Q: The target is a TIR domain-containing protein from Gammaproteobacteria: MAKVPVFYSFHFDNDVMRVQQIRNIGSLDGNPPTSPNEWEKLKRTGNKAVENWIDQNMKYKRCIIVLIGSETASRPWVEHEIIKAWNDGKALLGIHIHNLKCPRNGISRKGKNPFDLIKFTDGRALSSVVPCYDPSSINTYQDIASNISNWIDYAIRHKAN

The starting design is a 93-residue minibinder: SDEEKNKLIEEFKKDLASLIKEFKKNKDLKYLLSKALIYEHVFEGIIEDDSFSYKQKEKVISLISKFNKDALKVLKEYKKKNPGADLYKLPDN

Computed backbone of the complex, before any changes:
Amino acid sequence: MAKVPVFYSFHFDNDVMRVQQIRNIGSLDGNPPTSPNEWEKLKRTGNKAVENWIDQNMKYKRCIIVLIGSETASRPWVEHEIIKAWNDGKALLGIHIHNLKCPRNGISRKGKNPFDLIKFTDGRALSSVVPCYDPSSINTYQDIASNISNWIDYAIRHKAN
Amino acid sequence: SDEEKNKLIEEFKKDLASLIKEFKKNKDLKYLLSKALIYEHVFEGIIEDDSFSYKQKEKVISLISKFNKDALKVLKEYKKKNPGADLYKLPDN
């Protein structure tokens, strides 16, 4: 089965260790992290090269997954990433991840759905057309792992329609 | 080595502080966003790399936390002085 190319958007300092659990689900071809050696190359090449690298690494992603922790909706970049993804024709979905245990901080509070906060010009919230899943608080990882491919497939088909 | 890794992390601290200063001067929101995203990718690579100590990983989490707080502050000030200056908007239906 071919892996779906996805991009994860998340609040780094609160959620990076929850996100690592999701990256290990084998059905997904997520964006690999940039190594320090790759960063040194990009830094030497210049600022335009850094911008081009971001654009090229997102160009072929079909789906953007927003991983929603307690402060994800207040992340300074989240609205920009979501609107750009939508306007580029990419599928979007949200997954609440507050019940995934973080080795640093345990579980957290459920955060706002950022798609509720972004509106079309007619006043409809983006959440009216973008699915957002709230996995079970019991066996949270297994719920995500068993469903995430189906959630991605739905989001891609829904956007295409 | 530990010394090389600690030097790298200190370089990241300086780079993030410089990025906030650059934004205050040039108001280039797209550039700020692009650089912020690449730093998040680099730091995630450090978190996944077992050759970095727990203390080093905690330091990079702390650096991005401070950067995000500083960035939020300067973006709020920018939006106050420039009402309606959104980088992107959803299209009409």

Where do they meet?

A: The binder's second helix lies across the target's Phe12, Trp39, Ile54 and Trp77, with Arg23 and Arg75 offering positive charges. Its first helix reaches target Lys43, its third meets Asp13 and Arg104, and its tail loop rests against Ile83, Trp86 and Phe120. Structures and binding effects here are all model predictions, so experiments might show otherwise.

Q: Does Ile46Leu + Ser65Arg weaken or strengthen binding?

A: Neither; predicted binding is steady, so the starting design stays. Leu46 loses the isoleucine's contact with target Pro36. Arg65 replaces a hydrogen bond to target Asp13 with a salt bridge, but also approaches target Arg104, so attraction and repulsion may cancel.

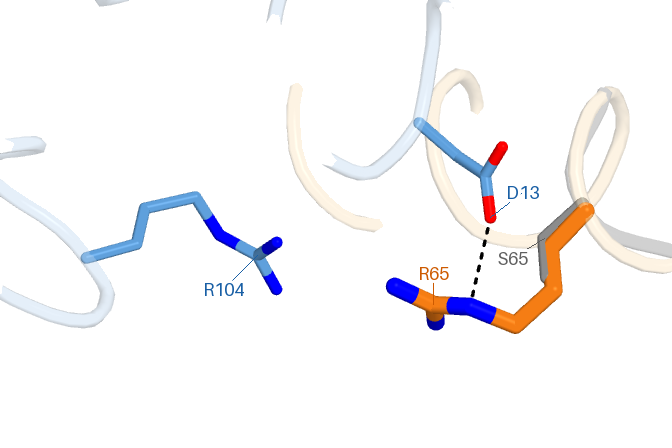
Ser65Arg, with the old side chain gray, the new one orange, and target Asp13 and Arg104 blue. Here and below, any dashes link polar atoms that lie close in one sampled model; the description keeps to bonds found in a majority of the models.

Q: Does the Val42Ile + Ser65His variant gain or lose affinity?

A: Neither; computed affinity is conserved, and the pair is dropped. Ile42 still touches target Trp39 but leaves Thr34, while His65 hydrogen-bonds to target Asp13 as serine does. Both seem to do much the same job as the residues they replace.

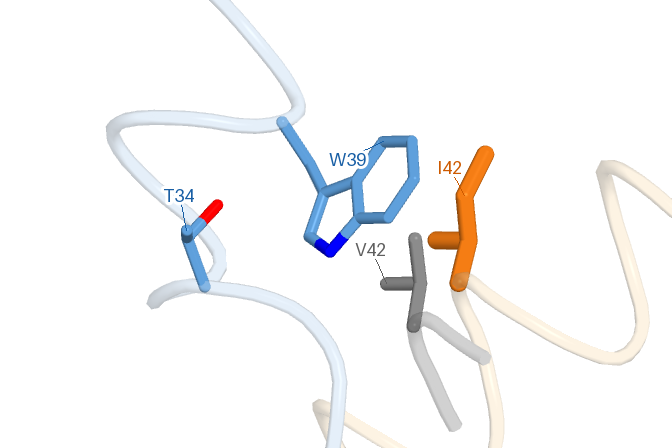
Val42Ile beside target Thr34 and Trp39.

Q: Would Leu75Phe compromise the binder's hold?

A: Unlikely; the modelled hold stays about the same, and leucine remains. This third-helix leucine touches target Pro76 and Trp77, whereas phenylalanine touches only Pro76. The larger ring apparently adds nothing useful.

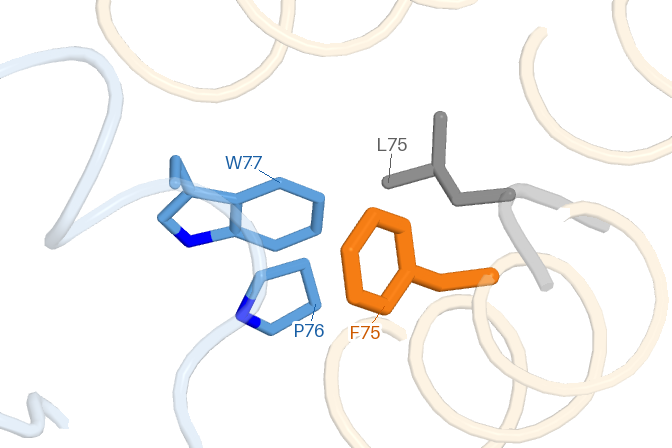
Leu75Phe beside target Pro76 and Trp77.

Q: If the design acquires Asp15Glu, which way would binding move?

A: Upward, by prediction, making this the best design so far. Either acid forms a salt bridge from the first helix to target Lys43. The partner is unchanged, but glutamate's extra length may let the charges meet more comfortably.

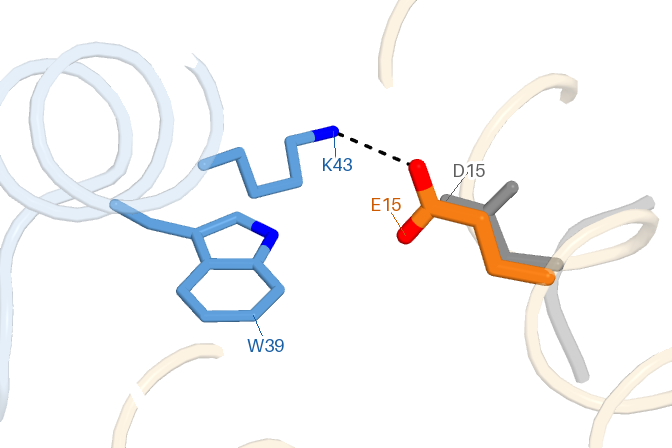
Asp15Glu with target Trp39 and Lys43.

Q: Is Glu40Ile + Leu90Ile a stronger binder than the best design so far, or a weaker one?

A: A weaker one in the model, so it is set aside. Binder Glu40, in the second helix, touches target Phe12 and pairs with Arg75; isoleucine gives up both for Trp77. In the tail, Ile90 leaves target Ile83, Trp86 and Ile118, though binder Pro91 partly fills in. The lost salt bridge is a plausible cause, but the two changes are not separated.

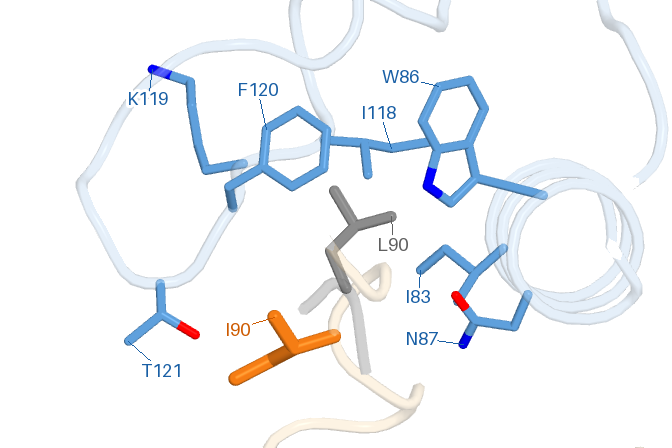
Leu90Ile among target Ile83, Trp86, Ile118 and Phe120.

Q: Does Val42Ser + Asp92Glu weaken or strengthen binding?

A: It weakens predicted binding and is not kept. Ser42 still meets target Trp39 but loses Thr34, and Glu92 loses the aspartate's hydrogen bond to target Thr121. A small polar side chain may suit the tryptophan less well than valine or isoleucine does, though the tail change could also be responsible.

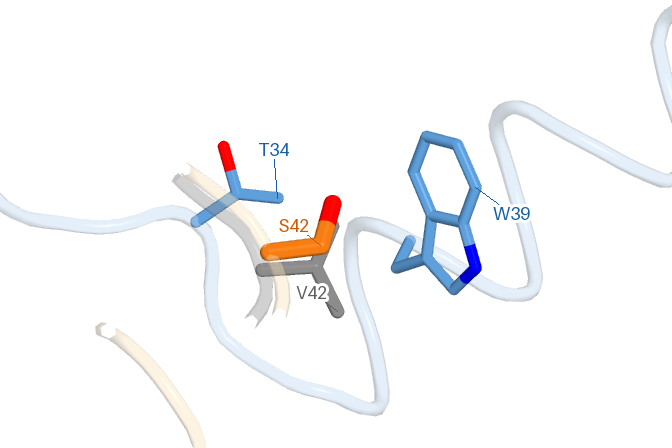
Val42Ser next to target Thr34 and Trp39.

Q: Does Leu33Phe + Leu87His gain or lose affinity?

A: It gains predicted affinity, and both changes carry forward. Phe33, in the second helix, keeps the leucine's contacts with target Trp77 and His80 and adds Glu81. His87, in the tail, touches target His80 as leucine does. Rings may suit this aromatic patch, but neither change can be credited alone.

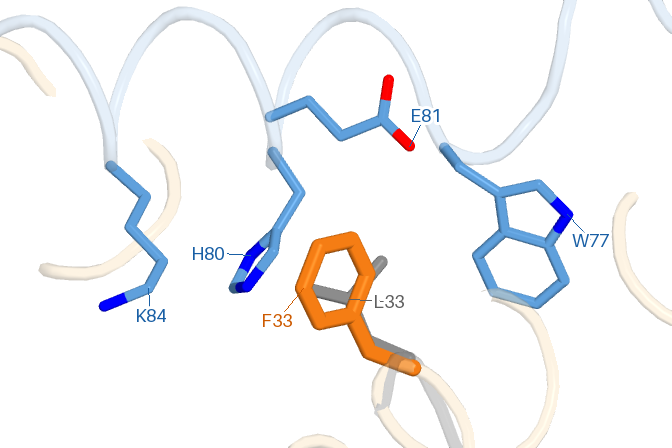
Leu33Phe with target Trp77, His80 and Glu81.

Q: Would His41Trp + Lys55Glu compromise the hold?

A: Unlikely; the hold is expected to tighten, and this becomes the best design so far. Binder His41 touches target Asn31 and Trp53 and hydrogen-bonds to the Pro32 backbone. Tryptophan gives up that bond but spreads across target Phe7, Pro32, Pro33, Trp53 and Met58. Filling this hydrophobic hollow is the likelier explanation, since binder position 55 has no lasting target contact with either side chain, although the changes come together.

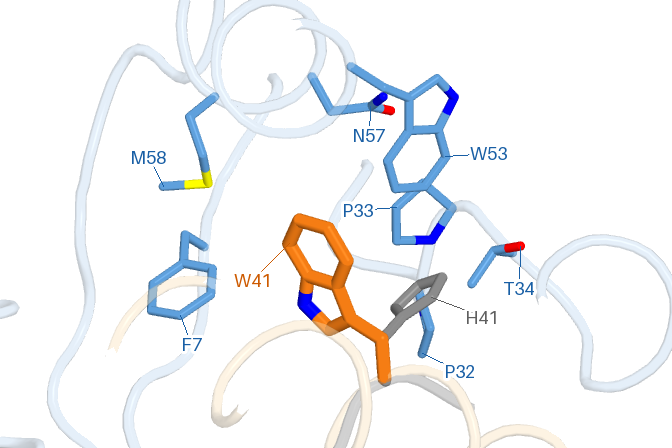
His41Trp among target Phe7, Pro32, Pro33, Trp53 and Met58.

Q: With Glu44Asp added, which way would binding move?

A: Sharply downward in the prediction, so glutamate stays. From the second helix, Glu44 lies against target Phe12, Val16 and Pro32 and forms a salt bridge with Arg23. Aspartate keeps the bridge and Phe12 but loses the other packing. Charge alone appears insufficient here; reach seems to matter too.

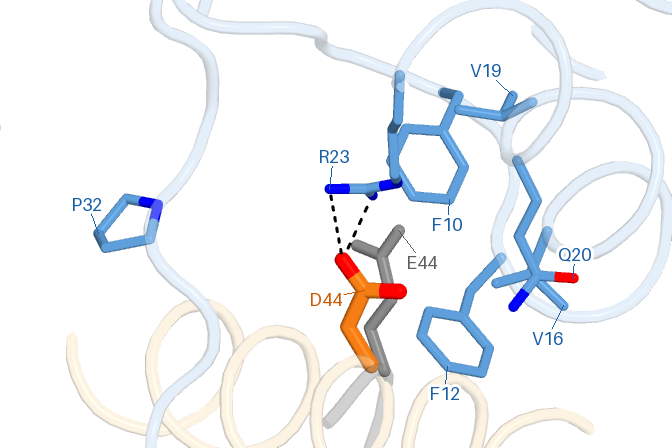
Glu44Asp with target Phe12, Val16, Arg23 and Pro32.

Q: Which describes Glu11Lys + Ser34Asn, a stronger binder or a weaker one?

A: A stronger one, as computed, and both changes are kept. Binder Glu11 has no stable partner at this stage, whereas lysine pairs with target Glu40, despite lying near target Lys43. Asn34 rests on target Ile54, which serine only grazes. Binder Lys30 also gains a salt bridge to target Glu51, and binder Tyr39 a hydrogen bond to target Trp39. Any of these could contribute.

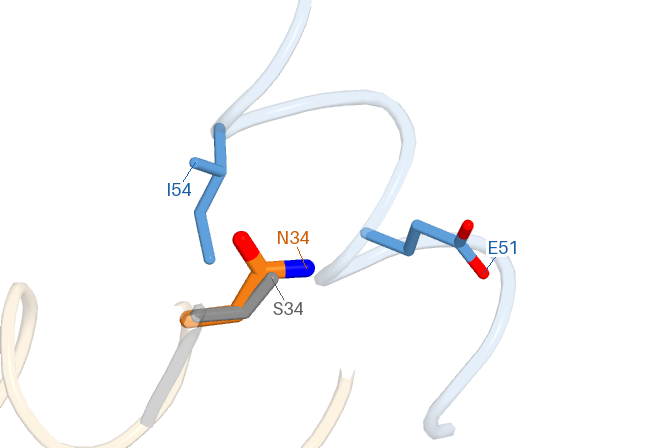
Ser34Asn beside target Glu51 and Ile54.

Q: Does Leu90Val weaken or strengthen binding?

A: Neither; modelled binding holds steady, and leucine stays. Valine withdraws from the target's hydrophobic patch around Ile83, Trp86 and Phe120 and touches Thr121 instead. Binder Pro91 settles onto target Ile118, Lys119 and Phe120, perhaps compensating. This tolerance suggests that Glu40Ile is the costlier half of the earlier pair with Leu90Ile.

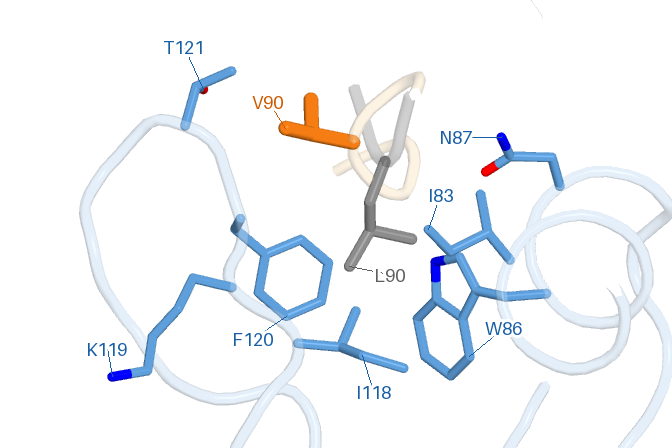
Leu90Val among target Ile83, Trp86, Phe120 and Thr121.

Q: Does Glu58His + Tyr88Arg gain or lose affinity?

A: It loses a great deal of predicted affinity and is dropped. His58 forfeits the third helix's salt bridge to target Arg104. Arg88 keeps the tyrosine's contact with target Glu79 and adds a salt bridge there. That new pairing evidently fails to make up for losing the acid, the aromatic ring, or both.

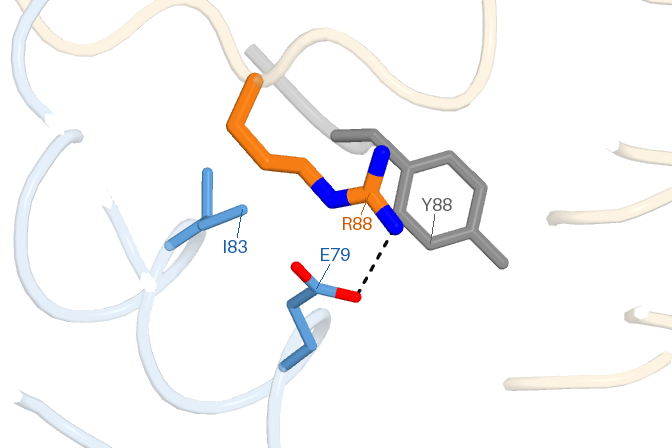
Tyr88Arg with target Glu79 and Ile83.

Q: Would Tyr39Gly + Glu44Phe compromise the hold?

A: Yes, severely according to the model, so neither is kept. Gly39 loses the tyrosine's packing and hydrogen bond with target Trp39, and glycine tends to destabilize helices. Phe44 touches target Phe10, Arg23 and Asn31, but cannot reproduce glutamate's salt bridge to Arg23 or hydrogen bond to Gln20. Either change could be costly.

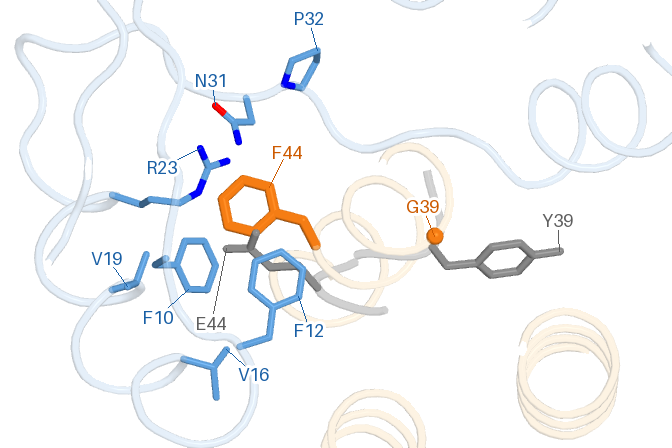
Glu44Phe + Tyr39Gly, with target Phe10, Phe12, Arg23 and Asn31.

Q: If the best design so far acquires Ala36Phe + Tyr88His, where would binding go?

A: Far downward, by prediction, and the variant is discarded. Binder position 36 touches target Trp77 with either side chain, while His88 trades packing on target Glu79 for a hydrogen bond. Elsewhere, binder Lys30 loses target Glu51 and binder Leu37 loses target Met58. A bulky ring at 36 might displace the second helix, though removing Tyr88 may matter as well.

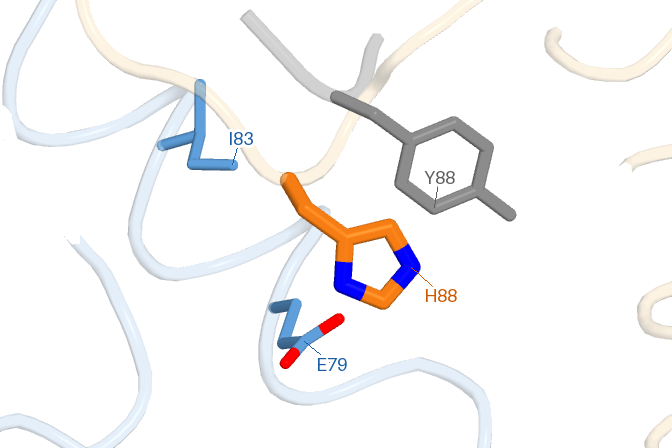
Tyr88His beside target Glu79 and Ile83.

Q: Is Tyr31Ser + Asn93Val a stronger binder or a weaker one?

A: A weaker one, as modelled, so it is not adopted. Binder Tyr31 only brushes target Asn47, and serine has no stable contact. At the binder's tip, Val93 keeps target Phe120 and adds Arg124. These contacts do not readily explain the loss.

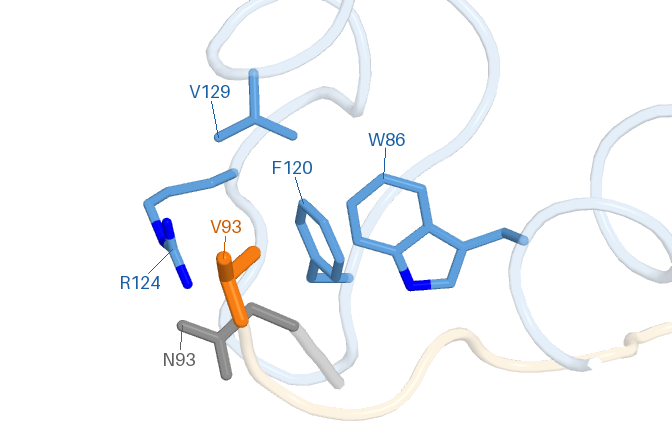
Asn93Val with target Trp86, Phe120 and Arg124.

Q: Does Lys79Leu + His87Leu weaken or strengthen binding?

A: It greatly weakens computed binding and is dropped. Leu79 removes a salt bridge from the third helix to target Glu79. Position 87 returns to leucine and rests on target His80, which the histidine now only skims. The missing charge pair is a reasonable suspect, but His87 belongs to an earlier favorable pair and may also count.

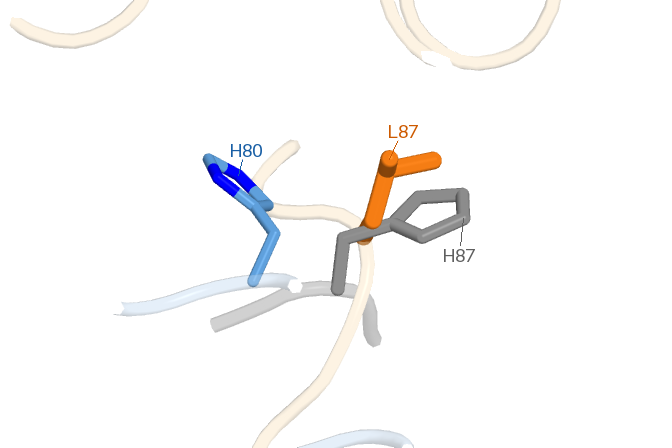
His87Leu next to target His80.

Q: Which design is best overall?

A: The one carrying Glu11Lys + Asp15Glu + Leu33Phe + Ser34Asn + His41Trp + Lys55Glu + Leu87His, which is predicted to bind far better than the start. Its sequence is: SDEEKNKLIEKFKKELASLIKEFKKNKDLKYLFNKALIYEWVFEGIIEDDSFSYEQKEKVISLISKFNKDALKVLKEYKKKNPGADHYKLPDN

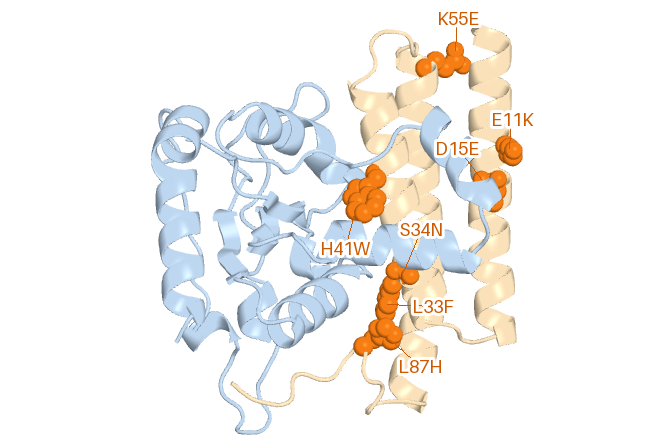
The whole final complex, with the target pale blue, the binder pale orange, and side chains that differ from the start as orange spheres.

Q: What does this target want from a binder?

A: The predictions favor a second helix that covers the target's hydrophobic surface: Trp41 in the hollow by target Phe7, Trp53 and Met58, Tyr39 and a nonpolar residue at 42 against target Trp39, and Phe33 with a small Ala36 against target Trp77.

Around that core, they favor complementary charges with enough reach. The clearest cases are binder Glu44 facing target Arg23 and binder Glu15 facing target Lys43, each preferred over aspartate. Paired changes give less certain support to binder Glu40, Glu58, Lys79 and Lys11, which meet target Arg75, Arg104, Glu79 and Glu40 respectively.

Binder positions 46, 65, 75 and 90 appear to allow some variation. The predictions argue most directly against shortening Glu44. They also disfavor variants that remove those salt bridges, put glycine at 39, serine at 42 or bulk at 36, or replace Tyr88, although each of those changes comes with another.